User: The target is a DUF4878 domain-containing protein from Flavobacterium, and the binder is an 81-residue minibinder. All structures and binding effects discussed here are computed estimates, and only experiments could confirm them.
Target sequence: MRRSISFFAILALFANCNNKSSDETKSPKKADVAEESKSPKETVQAYLSATNHFDFETAKKFLISNKENQMILETLKKMEKSIPDKEKTRFIDKEKKASYFEKEITDSTAQIIVTPDMDAVMPIEFNLKKVNNNWLIESVISH
Starting binder sequence: MDELIEAMLDYVRSLKDDGTLTPDVLVEAFRDFLRKLEKQLEEAEGDASLEELEEKILDAIYVIFWQMGGIISSVLRREQQ

This is the structural model for those sequences.
């Protein structure tokens, strides 16, 4: 049973016991710095790192909430169940070996082309949009 | 190896023509792809060649996992063309 990993929220309960009298002020300090400093490329890297760890809750945070992105995540979640556990370790850190090309970056949009470090079929294009000062993935296109 | 990847991707692209692009259909296509890969491993029952083929197959699994999201989005966004 692997449900114990999903209980990382229990750590939040324990922090609530220790810091509960204090406040919810912790939320802006870490998010502000990380979100404002994360470039379009870093957003793509973080998304791919999350999916390569099969951490789809974290991956969801880097996507704009739309029908296509929800379908992608739902499909990847279901695909994971078909991958033997011993093969899953080969996914870890694969995104760190990929090549990243910043095709176009404006004040509000970005295009990042990712080429895996292998004889992959096609590069993948990530299209990002700046939302509330955070770069989020609007769409992913394979050619 | 590349042929299996392309065949799976072509199949996914064809699903839009039928209006059947759903997560469950895509996962079944992925499971069928995995079965075909495993049959290639079984048919290649040689000592060293099996290990080399197995590594290539595991990399192909990663590529499909990674590419599936891009194809889904591309197919769904082409409605205007």
């Amino acid at each position: 049973m692997r449900r114990s990993i999903s209980f990382f929220a229990i750590l939040a309960l324990f922090a609530n016991c220790n810091n509960k009298s204090s406040d919810e002020t912790k939320s802006p300090k870490k998010a502000d710095v990380a979100e404002e400093s994360k470039s379009p490329k870093e957003t793509v890297q973080a998304y791919l790192s999350a999916t390569n760890h099969f951490d789809f809750e974290t991956a969801k945070k880097f996507l704009i909430s739309n029908k296509e992105n929800q379908m992608i995540l739902e499909t990847l979640k279901k695909m994971e169940k078909s991958i033997p556990d011993k093969e899953k370790t080969r996914f870890i850190d694969k995104e760190k070996k990929a090549s990243y090309f910043e095709k176009e970056i404006t004040d509000s949009t970005a295009q990042i082309i990712v080429t895996p470090d292998m004889d992959a079929v096609m590069p993948i294009e990530f299209n990002l949009k700046k939302v509330n000062n955070n770069w989020l993935i609007e769409s992913v296109i394979s050619h | 190896m590349d042929e299996l990847i392309e065949a799976m991707l072509d199949y996914v692209r064809s699903l839009k023509d039928d209006g059947t692009l759903t997560p469950d259909v895509l996962v079944e296509a992925f499971r069928d792809f995995l079965r075909k890969l495993e049959k290639q491993l079984e048919e290649a029952e040689g000592d060293a060649s099996l290990e080399e083929l197995e590594e290539k197959i595991l990399d192909a699994i990663y590529v499909i996992f990674w590419q599936m999201g891009g194809i889904i989005s591309s197919v769904l966004r082409r409605e205007q063309q």
Take F65→L first, on the binder's helix 3. What does F65 touch, and what does the replacement do?

Model: In the starting design, F65 sits among the target's T51, F54, F56, L76, M79 and F91. The predicted effect of the replacement is strongly negative, so F65 stays. L65 keeps only M79 and F91. Leucine is smaller and not aromatic, so it probably fills this greasy site less well.

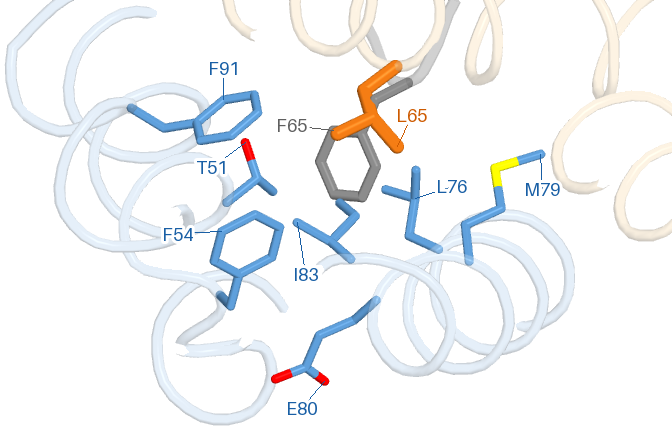
F65→L on the binder, old side chain gray and new one orange, with target residues including F54, L76, M79 and F91 in blue. Here and below, any dashes link polar atoms that lie close in one sampled model; some don't hold up in repeat predictions, and the text doesn't count them.

User: Next is G69→P, also on helix 3. What does proline do there?

Model: Proline can disturb a helix, so the position matters. G69 makes only slight contact with the target's I72 and V140. With proline there, predicted binding is much stronger, and P69 is carried forward as part of the best design so far. The model keeps the helix, and P69 rests against I72, L76 and V140. The likely gain is extra nonpolar surface facing nonpolar neighbours, although nearby Q67 loses its hydrogen bond to M122's backbone and its contact with I124.

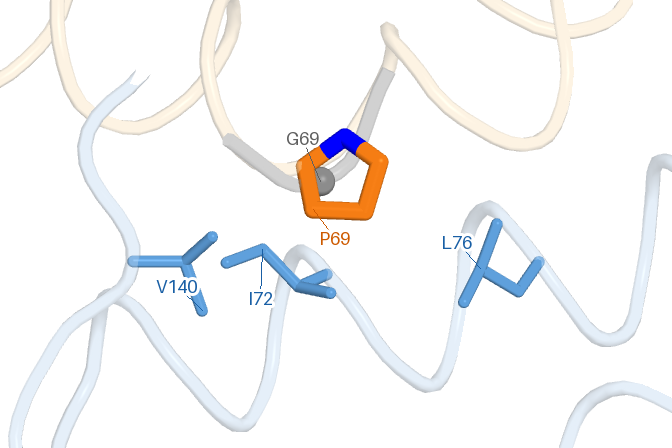
G69→P on the binder, beside the target's I72, L76 and V140.

User: Now a double variant: F30→Y on helix 2 with S73→F on helix 3.

Model: F30 lies against the target's M79, S82 and I83, while S73 hydrogen-bonds to E68 and to the backbone of V140. The predicted effect is neutral, and neither replacement is kept. Y30 holds the same three contacts. F73 gives up both hydrogen bonds but gains contact with E68, I72, E138 and S139. Those changes may offset each other, though the pair can't show which residue matters.

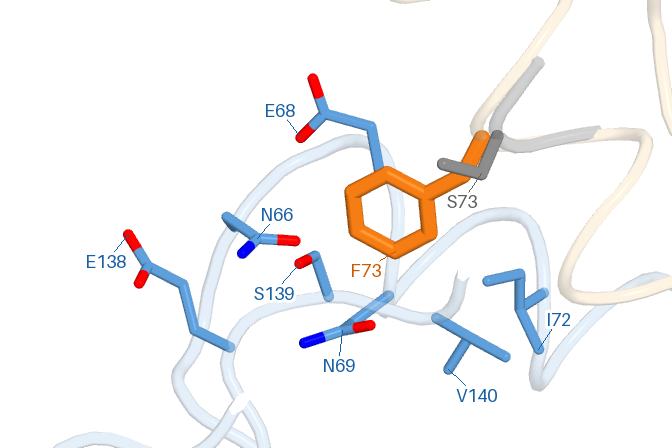
S73→F on the binder, near the target's E68, I72, E138, S139 and V140.

User: What about R31→M on helix 2?

Model: R31 hydrogen-bonds to the target's S82. Predicted binding is weaker with methionine, so R31 remains. M31 still touches S82, but its nonpolar side chain can't replace the hydrogen bond, which probably contributes to the loss.

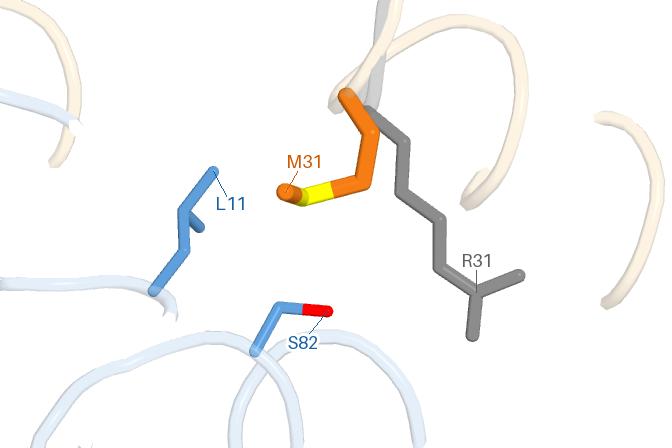
R31→M on the binder, with the target's S82 and L11.

User: Then F30→V together with L58→K, the second on helix 3?

Model: F30 covers M79, S82 and I83 on the target, and L58 covers E87 and R90. This variant is predicted to bind less well than the best design so far, which is left unchanged. V30 is small and only grazes M79. K58 forms a salt bridge with E87 but also brings its positive charge close to R90. Lost bulk and like charges could both contribute; the pair doesn't separate them.

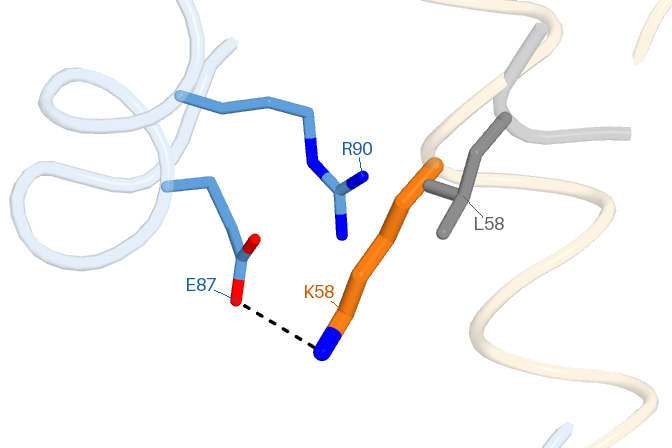
L58→K on the binder, near the target's E87 and R90.

User: P23→H, at helix 2?

Model: P23 touches the target's M71, E74 and K78. The predicted effect is negative, and by a wide margin, so P23 stays. H23 isn't short of contacts: it meets M71, T75 and K78 and adds a hydrogen bond to T75. Elsewhere, the binder's L21 loses M71, L26 loses T75, and D59 loses its salt bridge with R90. Those losses may matter, but the contacts don't clearly explain so large a drop.

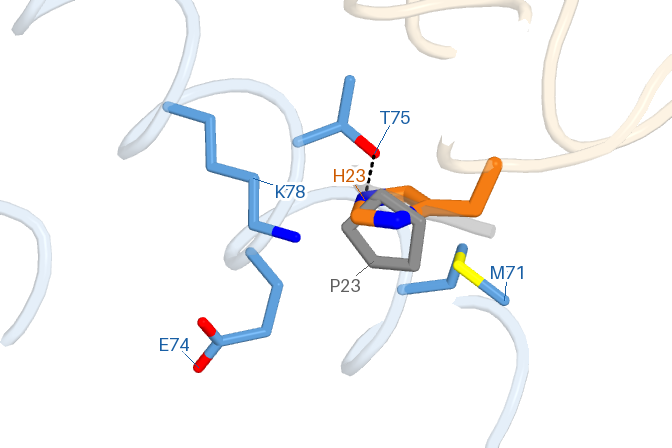
P23→H on the binder, near the target's M71, E74, T75 and K78.

User: I61→Y would put a larger side chain on helix 3. How does that fare?

Model: I61 rests against the target's I83 and F91. Predicted binding becomes much weaker, and isoleucine is retained. Y61 actually touches more of the target, adding P84 and E87. Perhaps the larger, more polar side chain is costly to fit here, but the contacts alone don't show why.

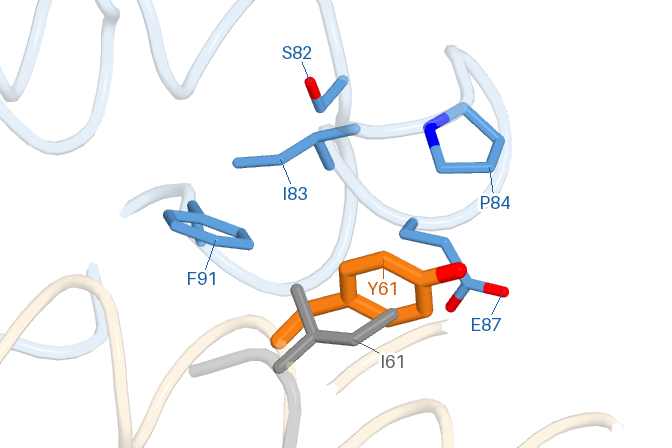
I61→Y on the binder, near the target's I83, P84, E87 and F91.

User: Next, V27→W on helix 2 with W66→Y on helix 3.

Model: V27 touches the target's K78. W66 has many more neighbours, meeting L48, V114, P116, V121 and I124 and hydrogen-bonding to the backbone of M122. The predicted effect is close to nil, so the best design so far keeps V27 and W66. W27 gains contact with K81 and hydrogen bonds to S82 and the backbone of K78. Y66 loses L48, and its hydrogen bond now goes to the backbone of V114. Gains at one position may balance losses at the other, but that isn't isolated.

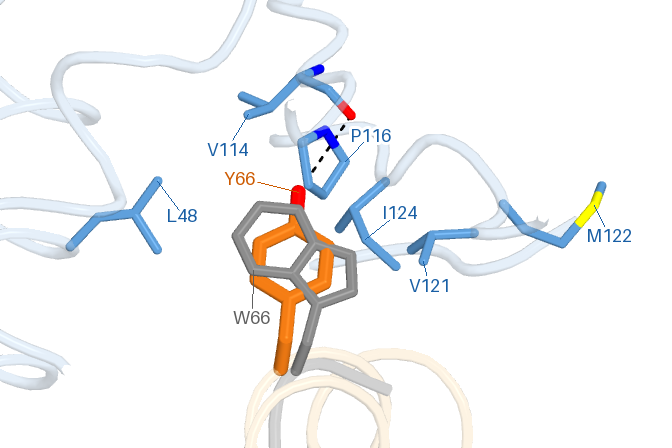
W66→Y on the binder, among the target's L48, V114, P116, V121, M122 and I124.

User: How about Q67→G with I71→Y, both on helix 3?

Model: Both old residues make only slight contact, Q67 with the target's V121, M122 and S142, and I71 with S142. Even so, this variant is predicted to bind far more weakly, and neither replacement is adopted. G67 and Y71 have no steady contact with the target. Glycine has no side chain to offer and tends to loosen helices, which may contribute, but such slight lost contacts don't account for the size of the effect.

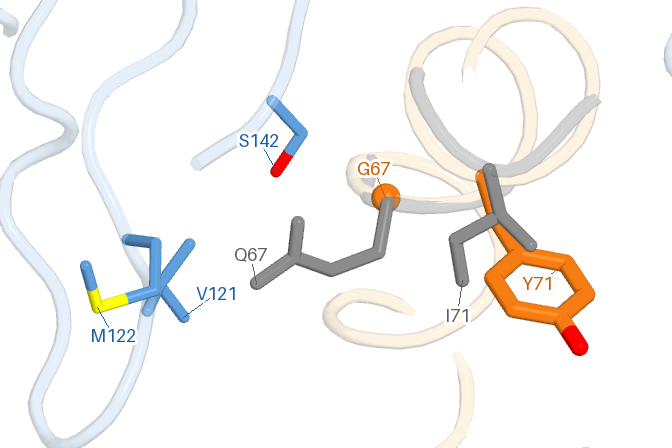
Q67→G and I71→Y on the binder, near the target's V121, M122 and S142.

User: And R31→H with Y62→W?

Model: R31 hydrogen-bonds to the target's S82, and Y62 on helix 3 sits against F91, K94 and M118. The predicted effect is negative, so both original residues stay. H31 keeps the hydrogen bond, and W62 keeps its neighbours while adding P116. The one recorded loss is P69's contact with V140, so the cause remains unclear.

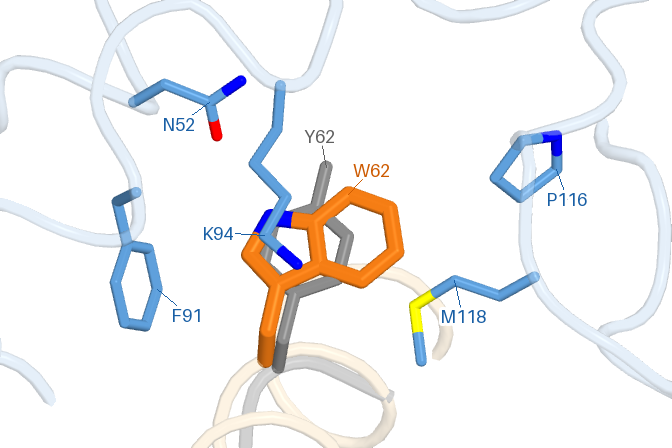
Y62→W on the binder, beside the target's F91, K94, P116 and M118.

User: I57→V and W66→F, both on helix 3?

Model: I57 has no steady contact with the target; W66 has the crowded site described earlier. Predicted binding is stronger, and V57 and F66 both join the best design so far. F66 keeps V114, P116, V121 and I124 but gives up L48 and the hydrogen bond to M122's backbone. A wholly nonpolar ring plausibly suits these nonpolar neighbours. Y62 also gains a hydrogen bond to N52, and Q67 one to M122's backbone. V57 still touches nothing steadily, though its share can't be ruled out.

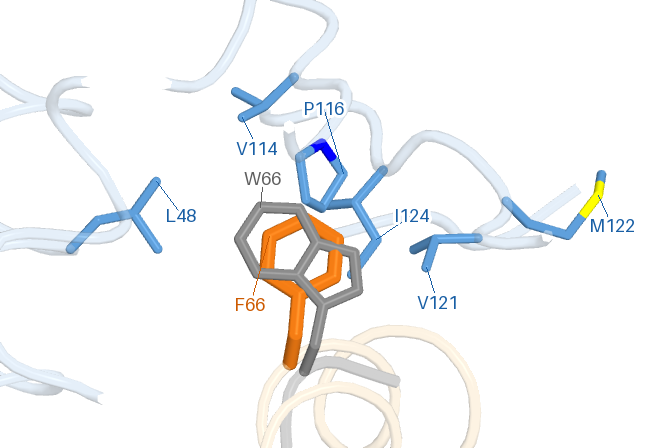
W66→F on the binder, among the target's L48, V114, P116, V121, M122 and I124.

User: E55→D shortens an acid on helix 3. What happens?

Model: E55 forms a salt bridge with the target's R90. The replacement leaves predicted binding essentially unchanged, and E55 is kept. D55 makes the same salt bridge, so the shorter acid seems to serve equally well.

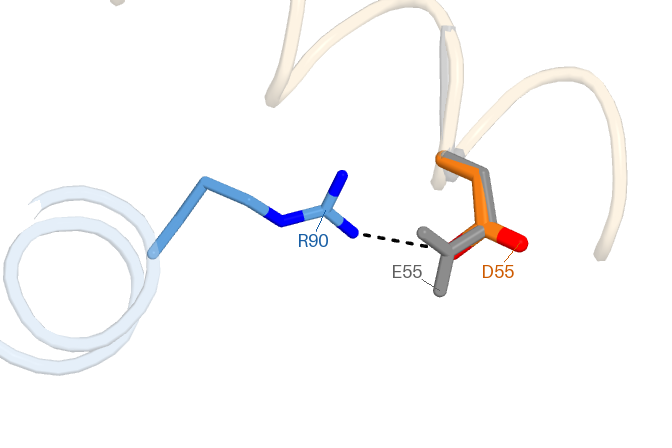
E55→D on the binder, near the target's R90.

User: And E55→Q, which removes the charge?

Model: The starting point is the same salt bridge with R90. Again the predicted effect is about neutral, and E55 stays. Q55 hydrogen-bonds to R90 instead, which suggests that a full negative charge isn't essential here.

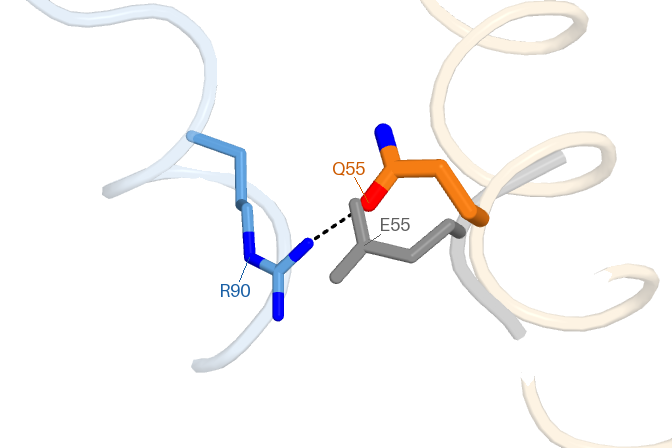
E55→Q on the binder, near the target's R90.

User: Now L58→A with L76→V, two trims on helix 3.

Model: L58 touches the target's E87 and R90, and L76 touches E68 and M71. The predicted effect is positive, so A58 and V76 are carried forward. A58 keeps only R90, while V76 keeps both its neighbours. Elsewhere, the binder's L26 and V27 gain M79 and L34 gains I83, although L21 and P23 lose some contacts. Smaller side chains may let the surroundings settle better, but the two trims can't be credited separately.

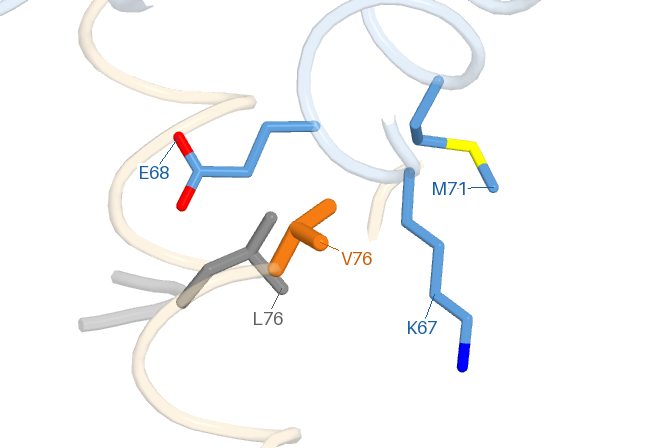
L76→V on the binder, near the target's K67, E68 and M71.

User: F30→M with R77→I?

Model: F30 now lies against the target's M79 and I83, and R77, near the end of helix 3, forms a salt bridge with E68. Predicted binding is much weaker, so F30 and R77 remain. M30 keeps only M79. I77 still touches E68 but has no charge to pair with it. Either change could hurt, and L34 also loses S82 and I83.

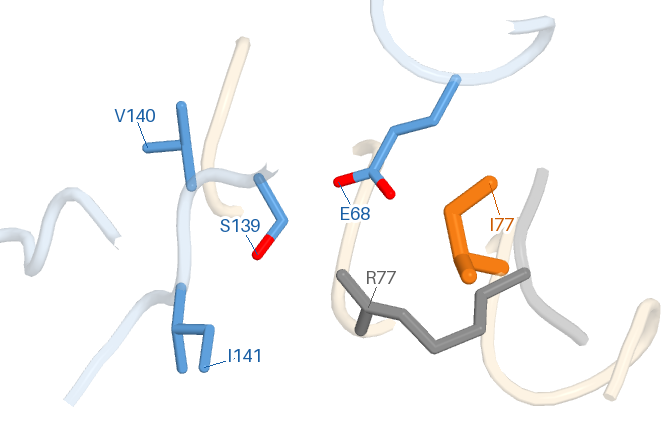
R77→I on the binder, near the target's E68, S139, V140 and I141.

User: E38→Q on helix 2 with F65→W?

Model: E38 has no steady contact with the target, while F65 meets F54, L76, M79, I83 and F91. The predicted effect is roughly neutral, and the best design so far stands. Q38 also touches nothing steadily. W65 keeps all of F65's neighbours and adds F56 and E80, consistent with a large aromatic side chain suiting this site.

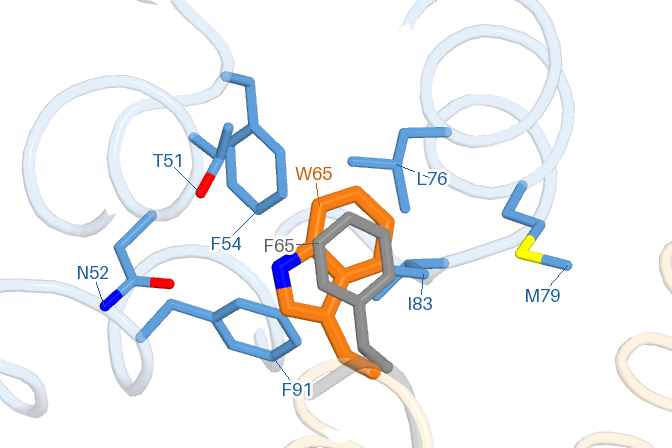
F65→W on the binder, among the target's F54, L76, M79, I83 and F91.

User: Which design finishes as the best, and what does this target want from a binder?

Model: The best overall carries I57→V, L58→A, W66→F, G69→P and L76→V, and its predicted binding is much stronger than the starting design's.
Final binder sequence: MDELIEAMLDYVRSLKDDGTLTPDVLVEAFRDFLRKLEKQLEEAEGDASLEELEEKVADAIYVIFFQMPGIISSVVRREQQ

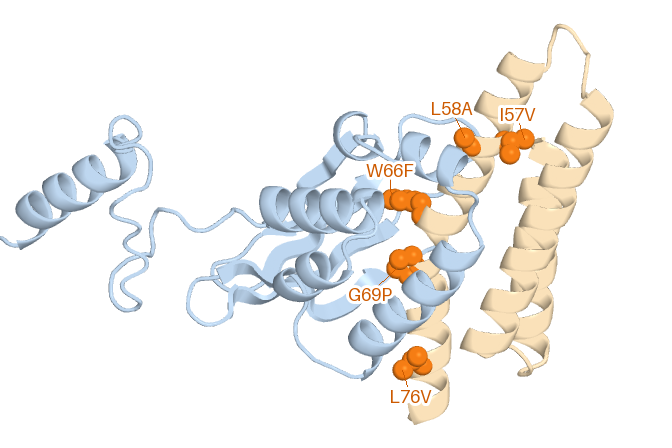
The whole final complex, target pale blue and binder pale orange, with the side chains that differ from the start as orange spheres.

The predictions favor a nonpolar core on helix 3. Position 65 wants a large aromatic: leucine is far worse, while tryptophan, tested alongside E38→Q, is neutral. Position 66 also sits in a greasy site, where phenylalanine arrives with a gain and tyrosine with no change, each in a pair. Proline at 69 is the clearest predicted gain, since it was tested alone. Small side chains at 58 and 76 look favorable, but only as a pair.

On helix 2, P23 is best left alone, as is I61 on helix 3, even though their replacements make plenty of contacts. F30 probably needs its aromatic bulk: tyrosine is tolerated in one pair, while valine and methionine appear in losing ones.

Around that core, polar partners help. R31 suits S82, and R77 suits E68, though R77 was tested only in a pair. Position 55 is forgiving opposite R90. What to avoid is shrinking the aromatic at 65, probably also placing a positive charge beside R90, which was tried only in a losing pair, and assuming that more contacts mean stronger predicted binding.